# Designing a minibinder against the quinol monooxygenase YgiN

This site on YgiN, a quinol monooxygenase from an unclassified Candidatus Kentron, posed a problem of mixed chemistry. Its helices presented a small hydrophobic patch among many acidic side chains and a few basic ones, so a binder had to cover nonpolar surface while accommodating the surrounding charges.

Target sequence: MSVNVFVELKVKKDRLDEFKVFMEEQISAMVGREGFFSVTFTQSQDDPSMFFLLSAWDTEERCQEHREWRREKGDIDTFKEYLVEDPRRIVCNQIKHTENKGKQSG

Starting 81-residue binder: SPDPLNLTKEDPEQGNLKDYAKVLVERVKAAGGTLRAYQLTYALYKRKAKNFEKKGKKGDPWYKLYKEYLKALKKAIKALQ

The two are predicted to dock like this:
């Protein structure tokens, strides 16, 4: 069953620019991974230290395989150094997904 | 099989570390290649390498890869100064 992973991230204010570079690398590393569907990475308009990540995966196992590879790379430990507190992470089964059709830029 | 120079599939035990470092520098260049971008990327990989050092893992293949990344990024930074 496909899964969505929601992550709430509170980032240290003096590390925002470096964190964005780190997250661009992390998101780039998801592209082409087995079972990866999509990721949306957002920053709060009201509090620029607050970020939200929503990813979609074929199964929880595929998501966990990618997390294990990130741990081998040291990225889990590095990720925590950007944060004020532990991230809030929730794994959910996808009940329904709906998109409007529209033109996409390549 | 997938291109071994793709950073999403880095294999520091079997791959060519200097080739991975060249790909990294080219990706920063393609994303704008500013001095600031290289410096932030350097800071990121310096942090990753330091975490392996703190754990006593200087023999780890990922640590060795990150050290190659730092060398290549330092060259790029010097070339822009």
């Amino acid at each position: 069953m496909s899964v969505n992973v929601f992550v709430e991230l509170k980032v240290k204010k003096d590390r925002l620019d470096e964190f964005k570079v780190f997250m661009e690398e992390q998101i780039s590393a998801m592209v082409g991974r087995e079972g990866f569907f999509s990721v949306t990475f957002t920053q709060s308009q009201d509090d620029p230290s607050m970020f939200f990540l929503l990813s979609a995966w074929d199964t929880e196992e595929r998501c966990q395989e990618h997390r294990e590879w990130r741990r081998e790379k040291g990225d889990i430990d590095t990720f925590k150094e950007y944060l004020v507190e532990d991230p809030r992470r929730i794994v959910c089964n996808q009940i329904k997904h709906t998109e409007n059709k529209g033109k996409q830029s390549g | 099989s997938p291109d071994p120079l793709n950073l999403t599939k880095e294999d520091p035990e079997q791959g060519n570390l200097k080739d991975y470092a060249k790909v990294l520098v080219e990706r920063v260049k393609a994303a704008g290649g500013t001095l600031r971008a290289y410096q932030l990327t350097y800071a990121l990989y310096k942090r990753k390498a330091k975490n392996f050092e703190k754990k006593g893992k200087k023999g780890d293949p990922w640590y060795k890869l990150y050290k190659e990344y730092l060398k290549a990024l330092k060259k790029a930074i010097k070339a822009l100064q």

All structures and binding outcomes were computed, not measured. Each mutant was built on the working design, the best so far, and its changes were kept only if it was predicted to bind better.

## L7→H + R27→H + R36→K + K48→E

Against the working design, this mutant likely lost on predicted binding by a wide margin. It could not be placed reliably on the target. In the binder's third helix, K48 had rested on target F22 and T78 and paired with D75, while R36 had paired with target D17. Glutamate at 48 would face a like charge, a plausible cause that the other changes left unproven.

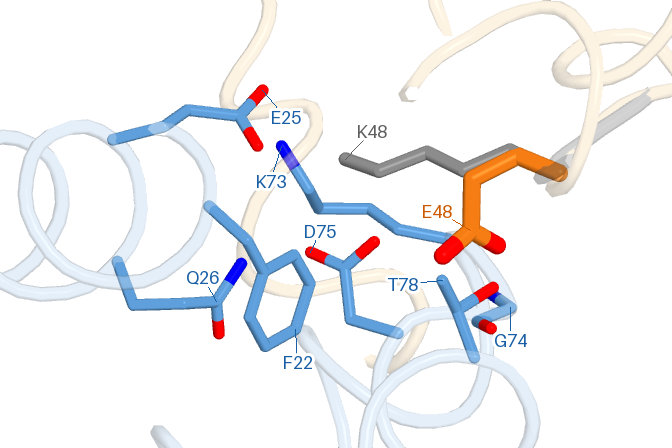
K48→E laid onto the earlier pose near target F22, D75 and T78, with the old side chain gray, the new one orange and target residues blue. The close-ups each come from a single predicted structure, whose polar contacts are dashed; the discussion ignores those that don't recur across predictions.

## L7→V + A43→D + L44→W + Y45→N

The predicted interface was likely worse than the working design's. In the third helix, binder W44 kept leucine's contacts with target V21 and F22 and added E25, but N45 lost tyrosine's hydrogen bond to E25. Binder R47 also came off target T78 and Y82. Crowding by tryptophan or the missing hydrogen bond could have been responsible.

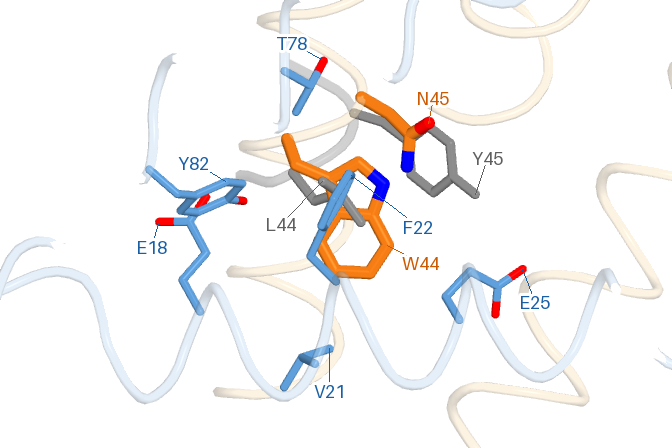
L44→W + Y45→N near target V21, F22 and E25.

## L7→Y

With this change, the binder was predicted to bind about as before. Binder L7, in the N-terminal loop, had grazed target W69, and tyrosine merely grazed target V31 instead. The ring apparently found little to grip, and leucine stayed.

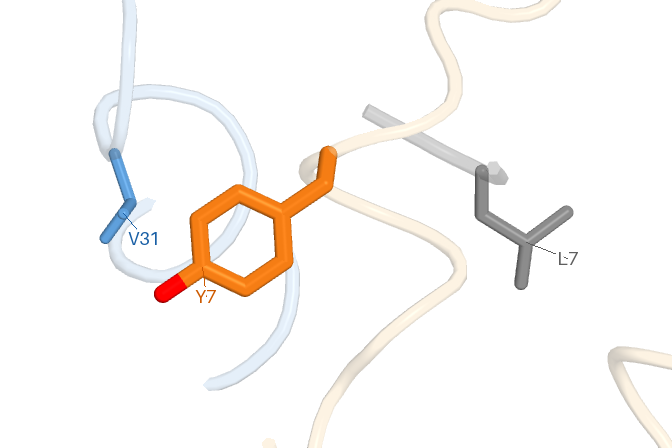
L7→Y near target V31, with the old binder laid onto the new pose.

## E10→K + R47→S + K48→N + F52→R

This mutant likely lost heavily on computed binding. No dependable complex emerged. The changes removed the partners of target K73 (binder E10), E18 and E81 (binder R47), and D75 (binder K48). They also put positive charge at binder 52, where phenylalanine had lain against target K73 and G74. Any of these could have hurt.

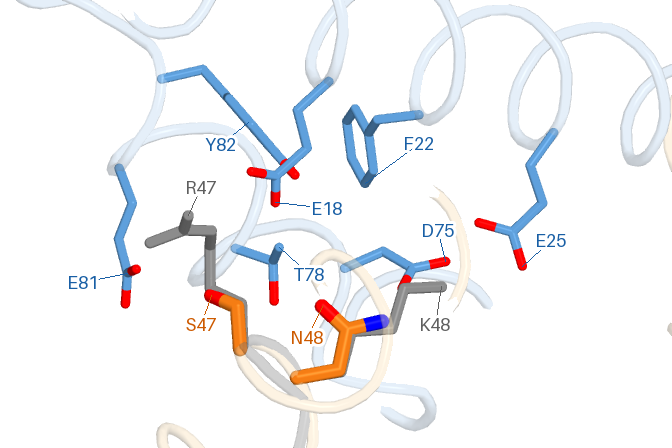
R47→S + K48→N laid onto the earlier pose near target E18, D75 and E81.

## L44→Y

The modelled interface was likely poorer than the working design's. Binder Y44 kept target F22, left V21, reached T78 and Y82, and hydrogen-bonded to Q26 and D75. Meanwhile binder K48 lost its packing on F22. The ring may have intruded on the lysine's space, so extra contacts did not mean a better fit.

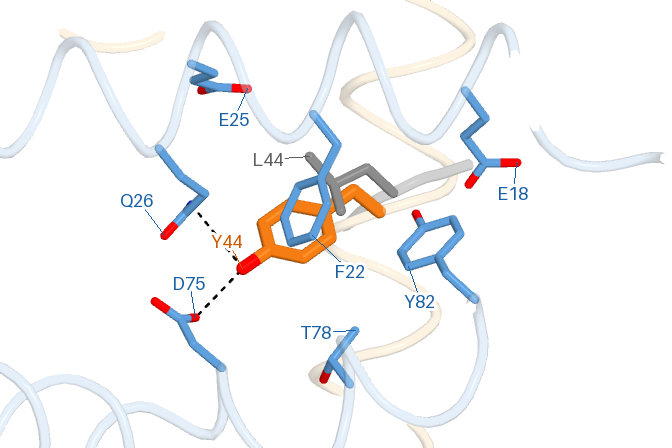
L44→Y among target F22, Q26, D75, T78 and Y82.

## Y66→E

With this change, the binder was predicted to bind less avidly. Binder Y66, in the fourth helix, had packed against target K73 and hydrogen-bonded to its backbone. Glutamate hardly reached that lysine. An opposite charge was apparently a poor substitute for a well-placed ring and hydroxyl.

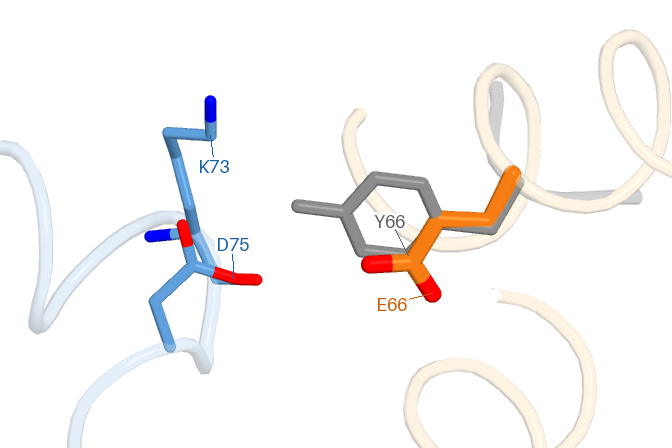
Y66→E near target K73 and D75.

## K9→A + A43→E + R47→A + F52→Y

Against the working design, this mutant likely lost badly on predicted binding. Its position on the target was uncertain. Alanine at binder 47 could supply neither arginine's salt bridges nor its packing on target Y82, and binder E43 added acid near target E18. Both were plausible liabilities, which obscured the effect of the hydroxyl added at 52.

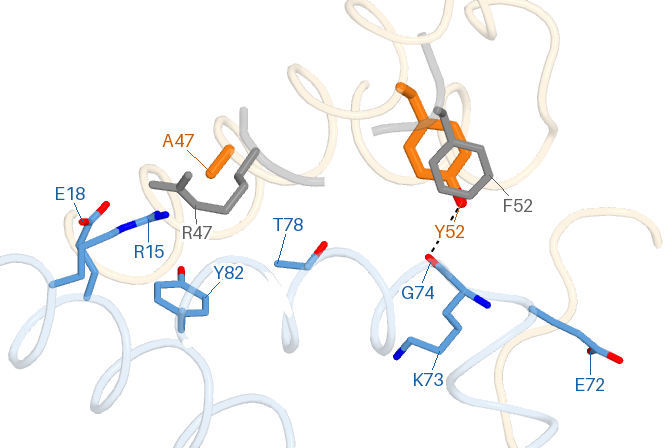
R47→A + F52→Y near target E18, K73, G74 and Y82.

## R27→N + Y45→D + N51→E + F52→W

The predicted interface was likely far worse, and no reliable binding arrangement appeared. Binder Y45 had hydrogen-bonded to target E25, and binder N51 to target T78 and E81. Replacing both third-helix donors with acids probably turned attraction into repulsion, although the bulkier ring at 52 might also have interfered.

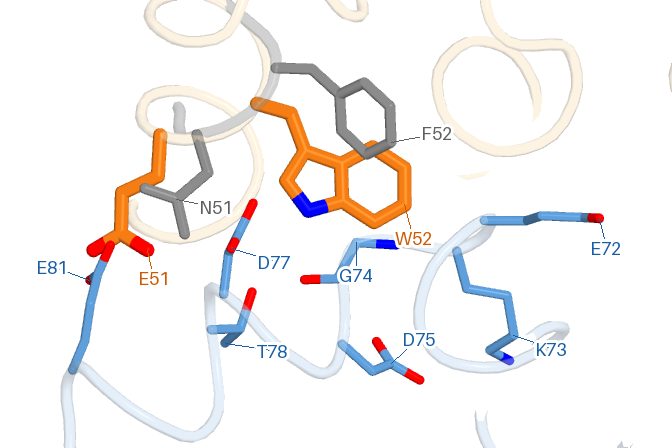
F52→W + N51→E laid onto the earlier pose near target K73, G74, T78 and E81.

## L7→Y + L44→K + R47→N + K48→E

With these changes, the binder was expected to bind far less avidly. The complex was too uncertain to interpret. L7→Y alone had been neutral, which pointed toward the third helix. There the binder gained a charge over hydrophobic target V21 and F22 and lost the basic partners of target E18, D75 and E81.

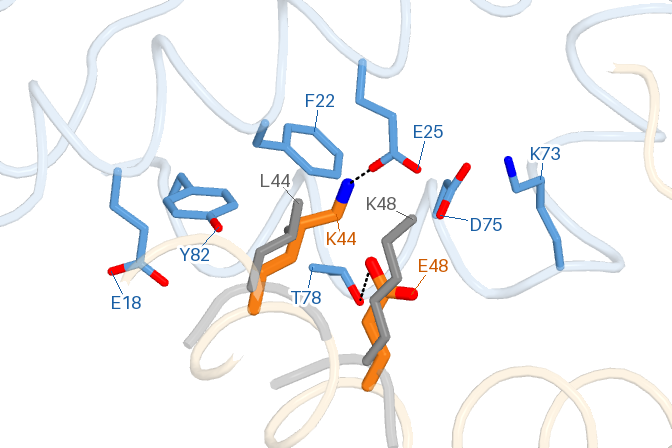
K48→E + L44→K near target F22, D75 and T78.

## K9→T

This mutant likely tied with the working design on computed binding. Binder K9, in the first helix, had only brushed target G32, and threonine made no lasting contact. There seemed to be little to lose here, and lysine stayed.

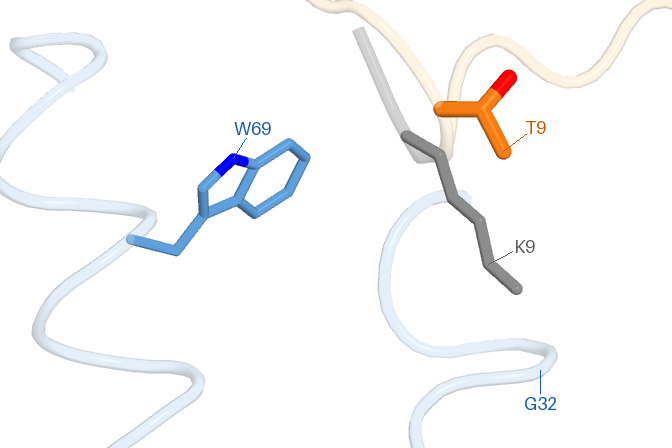
K9→T near target G32 and W69.

## S1→N + P4→D + D19→P + F52→M

The modelled interface was likely much worse than the working design's. The binder found no convincing placement. Of the replaced residues, only F52 had steadily touched the target, at K73 and G74, and flexible methionine may have covered that spot poorly. Proline at 19 could also have distorted the binder's second helix.

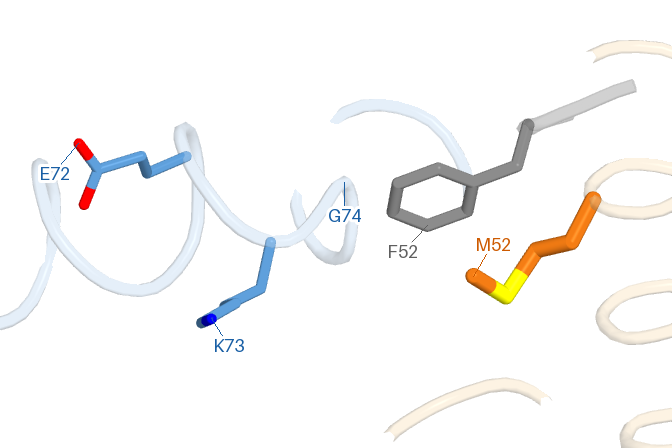
F52→M near target E72, K73 and G74.

## R36→H + R47→E + N51→H + F52→N

With these changes, the binder was predicted to bind much more weakly. Again the complex was poorly defined. All the changes altered the contact face of the binder's third helix. Glutamate at 47 looked especially unsuitable, since it would face target E18 and E81, the acids that arginine had bridged.

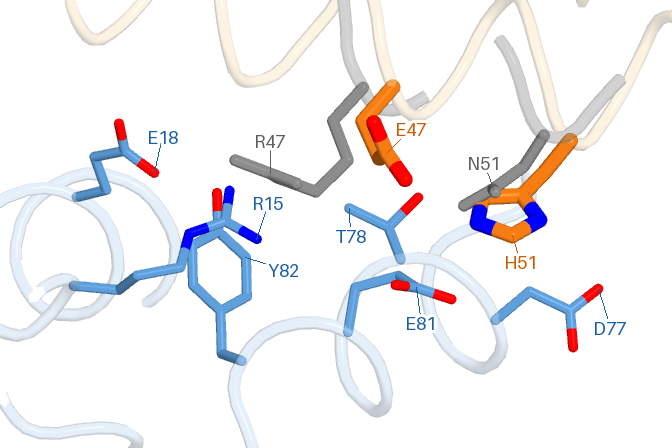
R47→E + N51→H near target E18, T78 and E81.

## K9→I + A43→G + L44→M + R47→Y

Against the working design, this mutant likely tied on predicted binding, and it was dropped. Binder Y47 gave up arginine's salt bridges but still packed on target E81 and Y82, and a hydrogen bond to target R15 replaced a like-charge encounter. Binder M44 lay on target F22 and E25. Position 47 thus tolerated a large neutral side chain, at least alongside these changes.

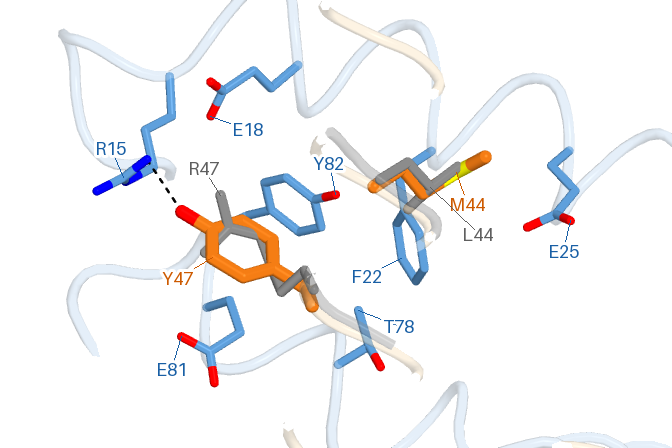
R47→Y + L44→M near target R15, F22, E25, E81 and Y82.

## K9→Q + E10→D + L44→Y + F52→H

The predicted interface was likely far inferior, with no trustworthy placement. L44→Y had already been unfavorable alone. Putting polar histidine at binder 52, or shortening binder E10, the partner of target K73, may have compounded the loss.

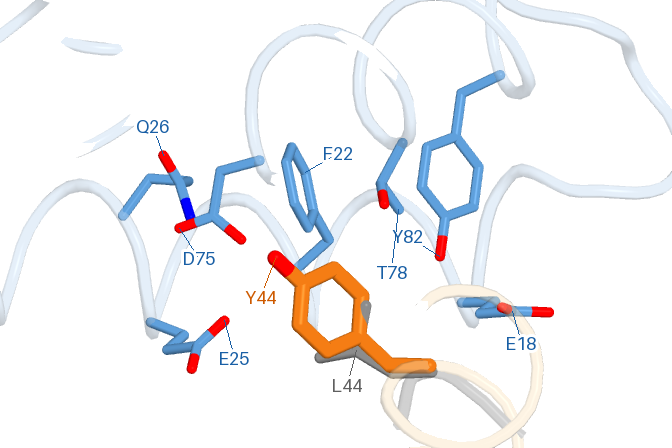
L44→Y laid onto the earlier pose near target F22, Q26 and D75.

## D3→N + P4→D + P12→L + T41→Y

With these changes, the binder was expected to bind far more avidly, and this mutant became the working design. In the third helix, binder T41 had scarcely touched target V21, whereas tyrosine packed on both V21 and E25, plausibly extending coverage of the hydrophobic patch.

Elsewhere, binder L7 gained a backbone hydrogen bond to target W69, and binder W62 left W69 and hydrogen-bonded to target E72. Binder T8 lost target A29, binder E10 lost its salt bridge to K73, and binder D4 sat near like-charged target E25. Removing the prolines may have let the N-terminal segment resettle, so Y41 could not take sole credit.

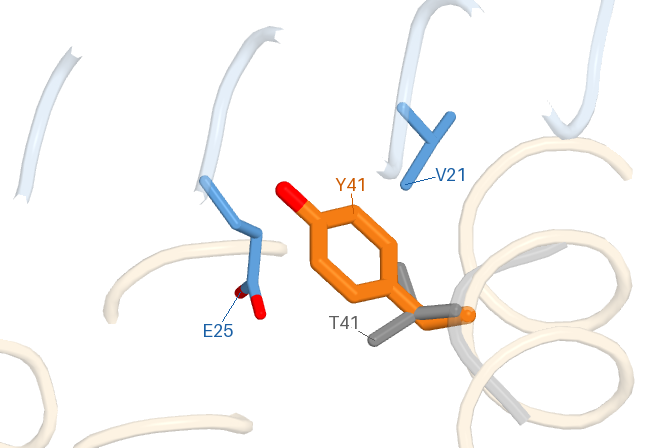
T41→Y near target V21 and E25.

## L7→A

Against the new working design, this mutant likely won on computed binding, and the change was kept. The backbone hydrogen bond from binder 7 to target W69 survived, as it needed no particular side chain. Binder L5 gained packing on target A29, and binder D4 paired with target K73. In this rearranged loop, a smaller residue may have allowed its neighbors a closer approach.

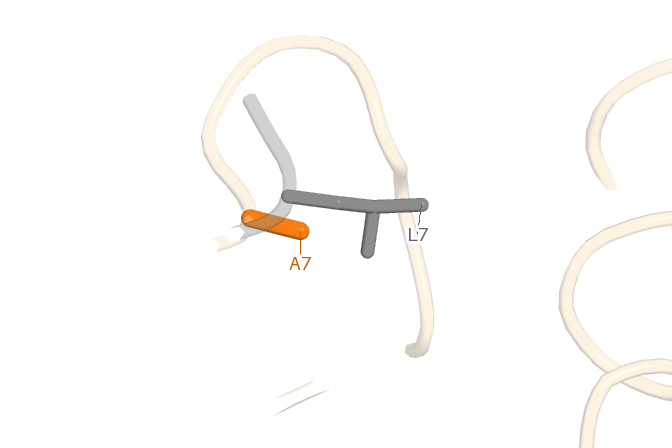
L7→A, with no target residue close enough to be drawn.

## V23→P + A30→S + A37→L + L44→M

The modelled interface was likely better still, and this became the working design. Binder M44 kept target F22 and exchanged V21 for E18 and E25, while binder L37 just reached V21. Binder Y45 gained packing on target E25 and Y66 on K73, though binder D4 lost its salt bridge.

Unbranched methionine may have fitted this space more easily than the rings had. It had also appeared in a tie, however, and was never tested alone. Binder P23 and S30, in the second helix, made no steady target contact, leaving their roles unexplained.

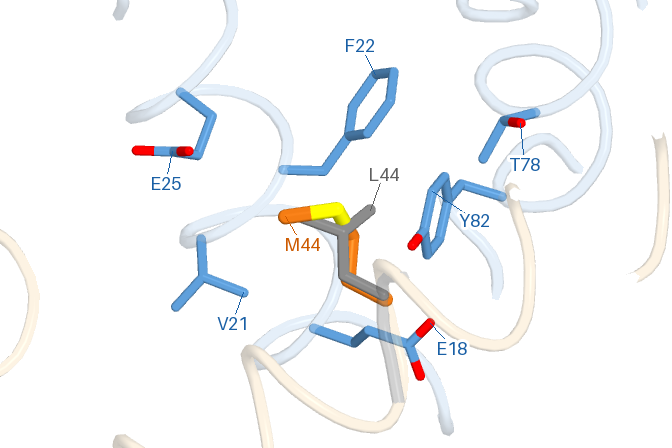
L44→M among target E18, V21, F22 and E25.

## K9→R + L40→Y + M44→A + K48→A

With these changes, the binder was predicted to bind far less avidly. Its position shifted. The alanines gave up packing on target F22, and the salt bridge to D75 vanished. Binder Y40 kept only V21 of leucine's contacts with target D17, E18 and V21. Binder R36 lost target D17, and N51 lost E81. A new salt bridge from binder R9 to target E72 did not compensate for what looked like a hollowed-out interface.

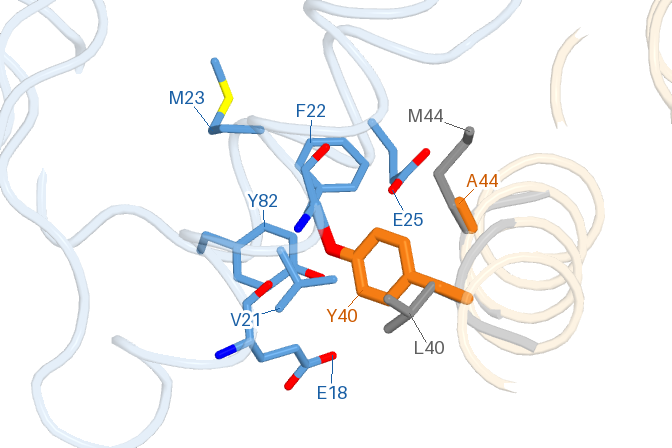
L40→Y + M44→A near target E18, V21 and F22, with the old binder laid onto the new pose.

## The final design

The best design carried D3→N + P4→D + L7→A + P12→L + V23→P + A30→S + A37→L + T41→Y + L44→M. It was predicted to bind far better than the start, with a confidently modelled interface.

Final sequence: SPNDLNATKEDLEQGNLKDYAKPLVERVKSAGGTLRLYQLYYAMYKRKAKNFEKKGKKGDPWYKLYKEYLKALKKAIKALQ

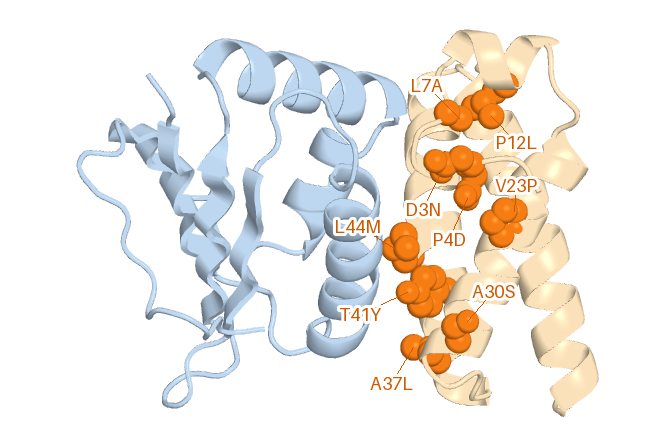
The final complex, with the target pale blue, the binder pale orange and side chains that differ from the start as orange spheres.

## What the target wants from a binder

The predictions favored a third helix that covered target V21 and F22 with binder L40, Y41 and a medium-sized hydrophobic residue at 44. Around that patch, they favored binder R36, R47, K48 and K55 facing the target's acids, with Y45 and N51 supplying hydrogen bonds. Tyrosine was a possible alternative at 47.

Near target K73, they favored the aromatic binder residues F52, W62 and Y66. Every mutant that replaced F52 or K48 fared far worse, though always with other changes present. In the N-terminal loop, alanine was preferred to leucine at binder 7, where the backbone made the contact.

The predictions argued against large rings at binder 44, glutamate at 66 and, less directly, short side chains at 44, 47 and 48 or acids at 45, 47, 48 and 51. Overall, they favored extending coverage at the edge of the hydrophobic patch while preserving the charge pairs around it.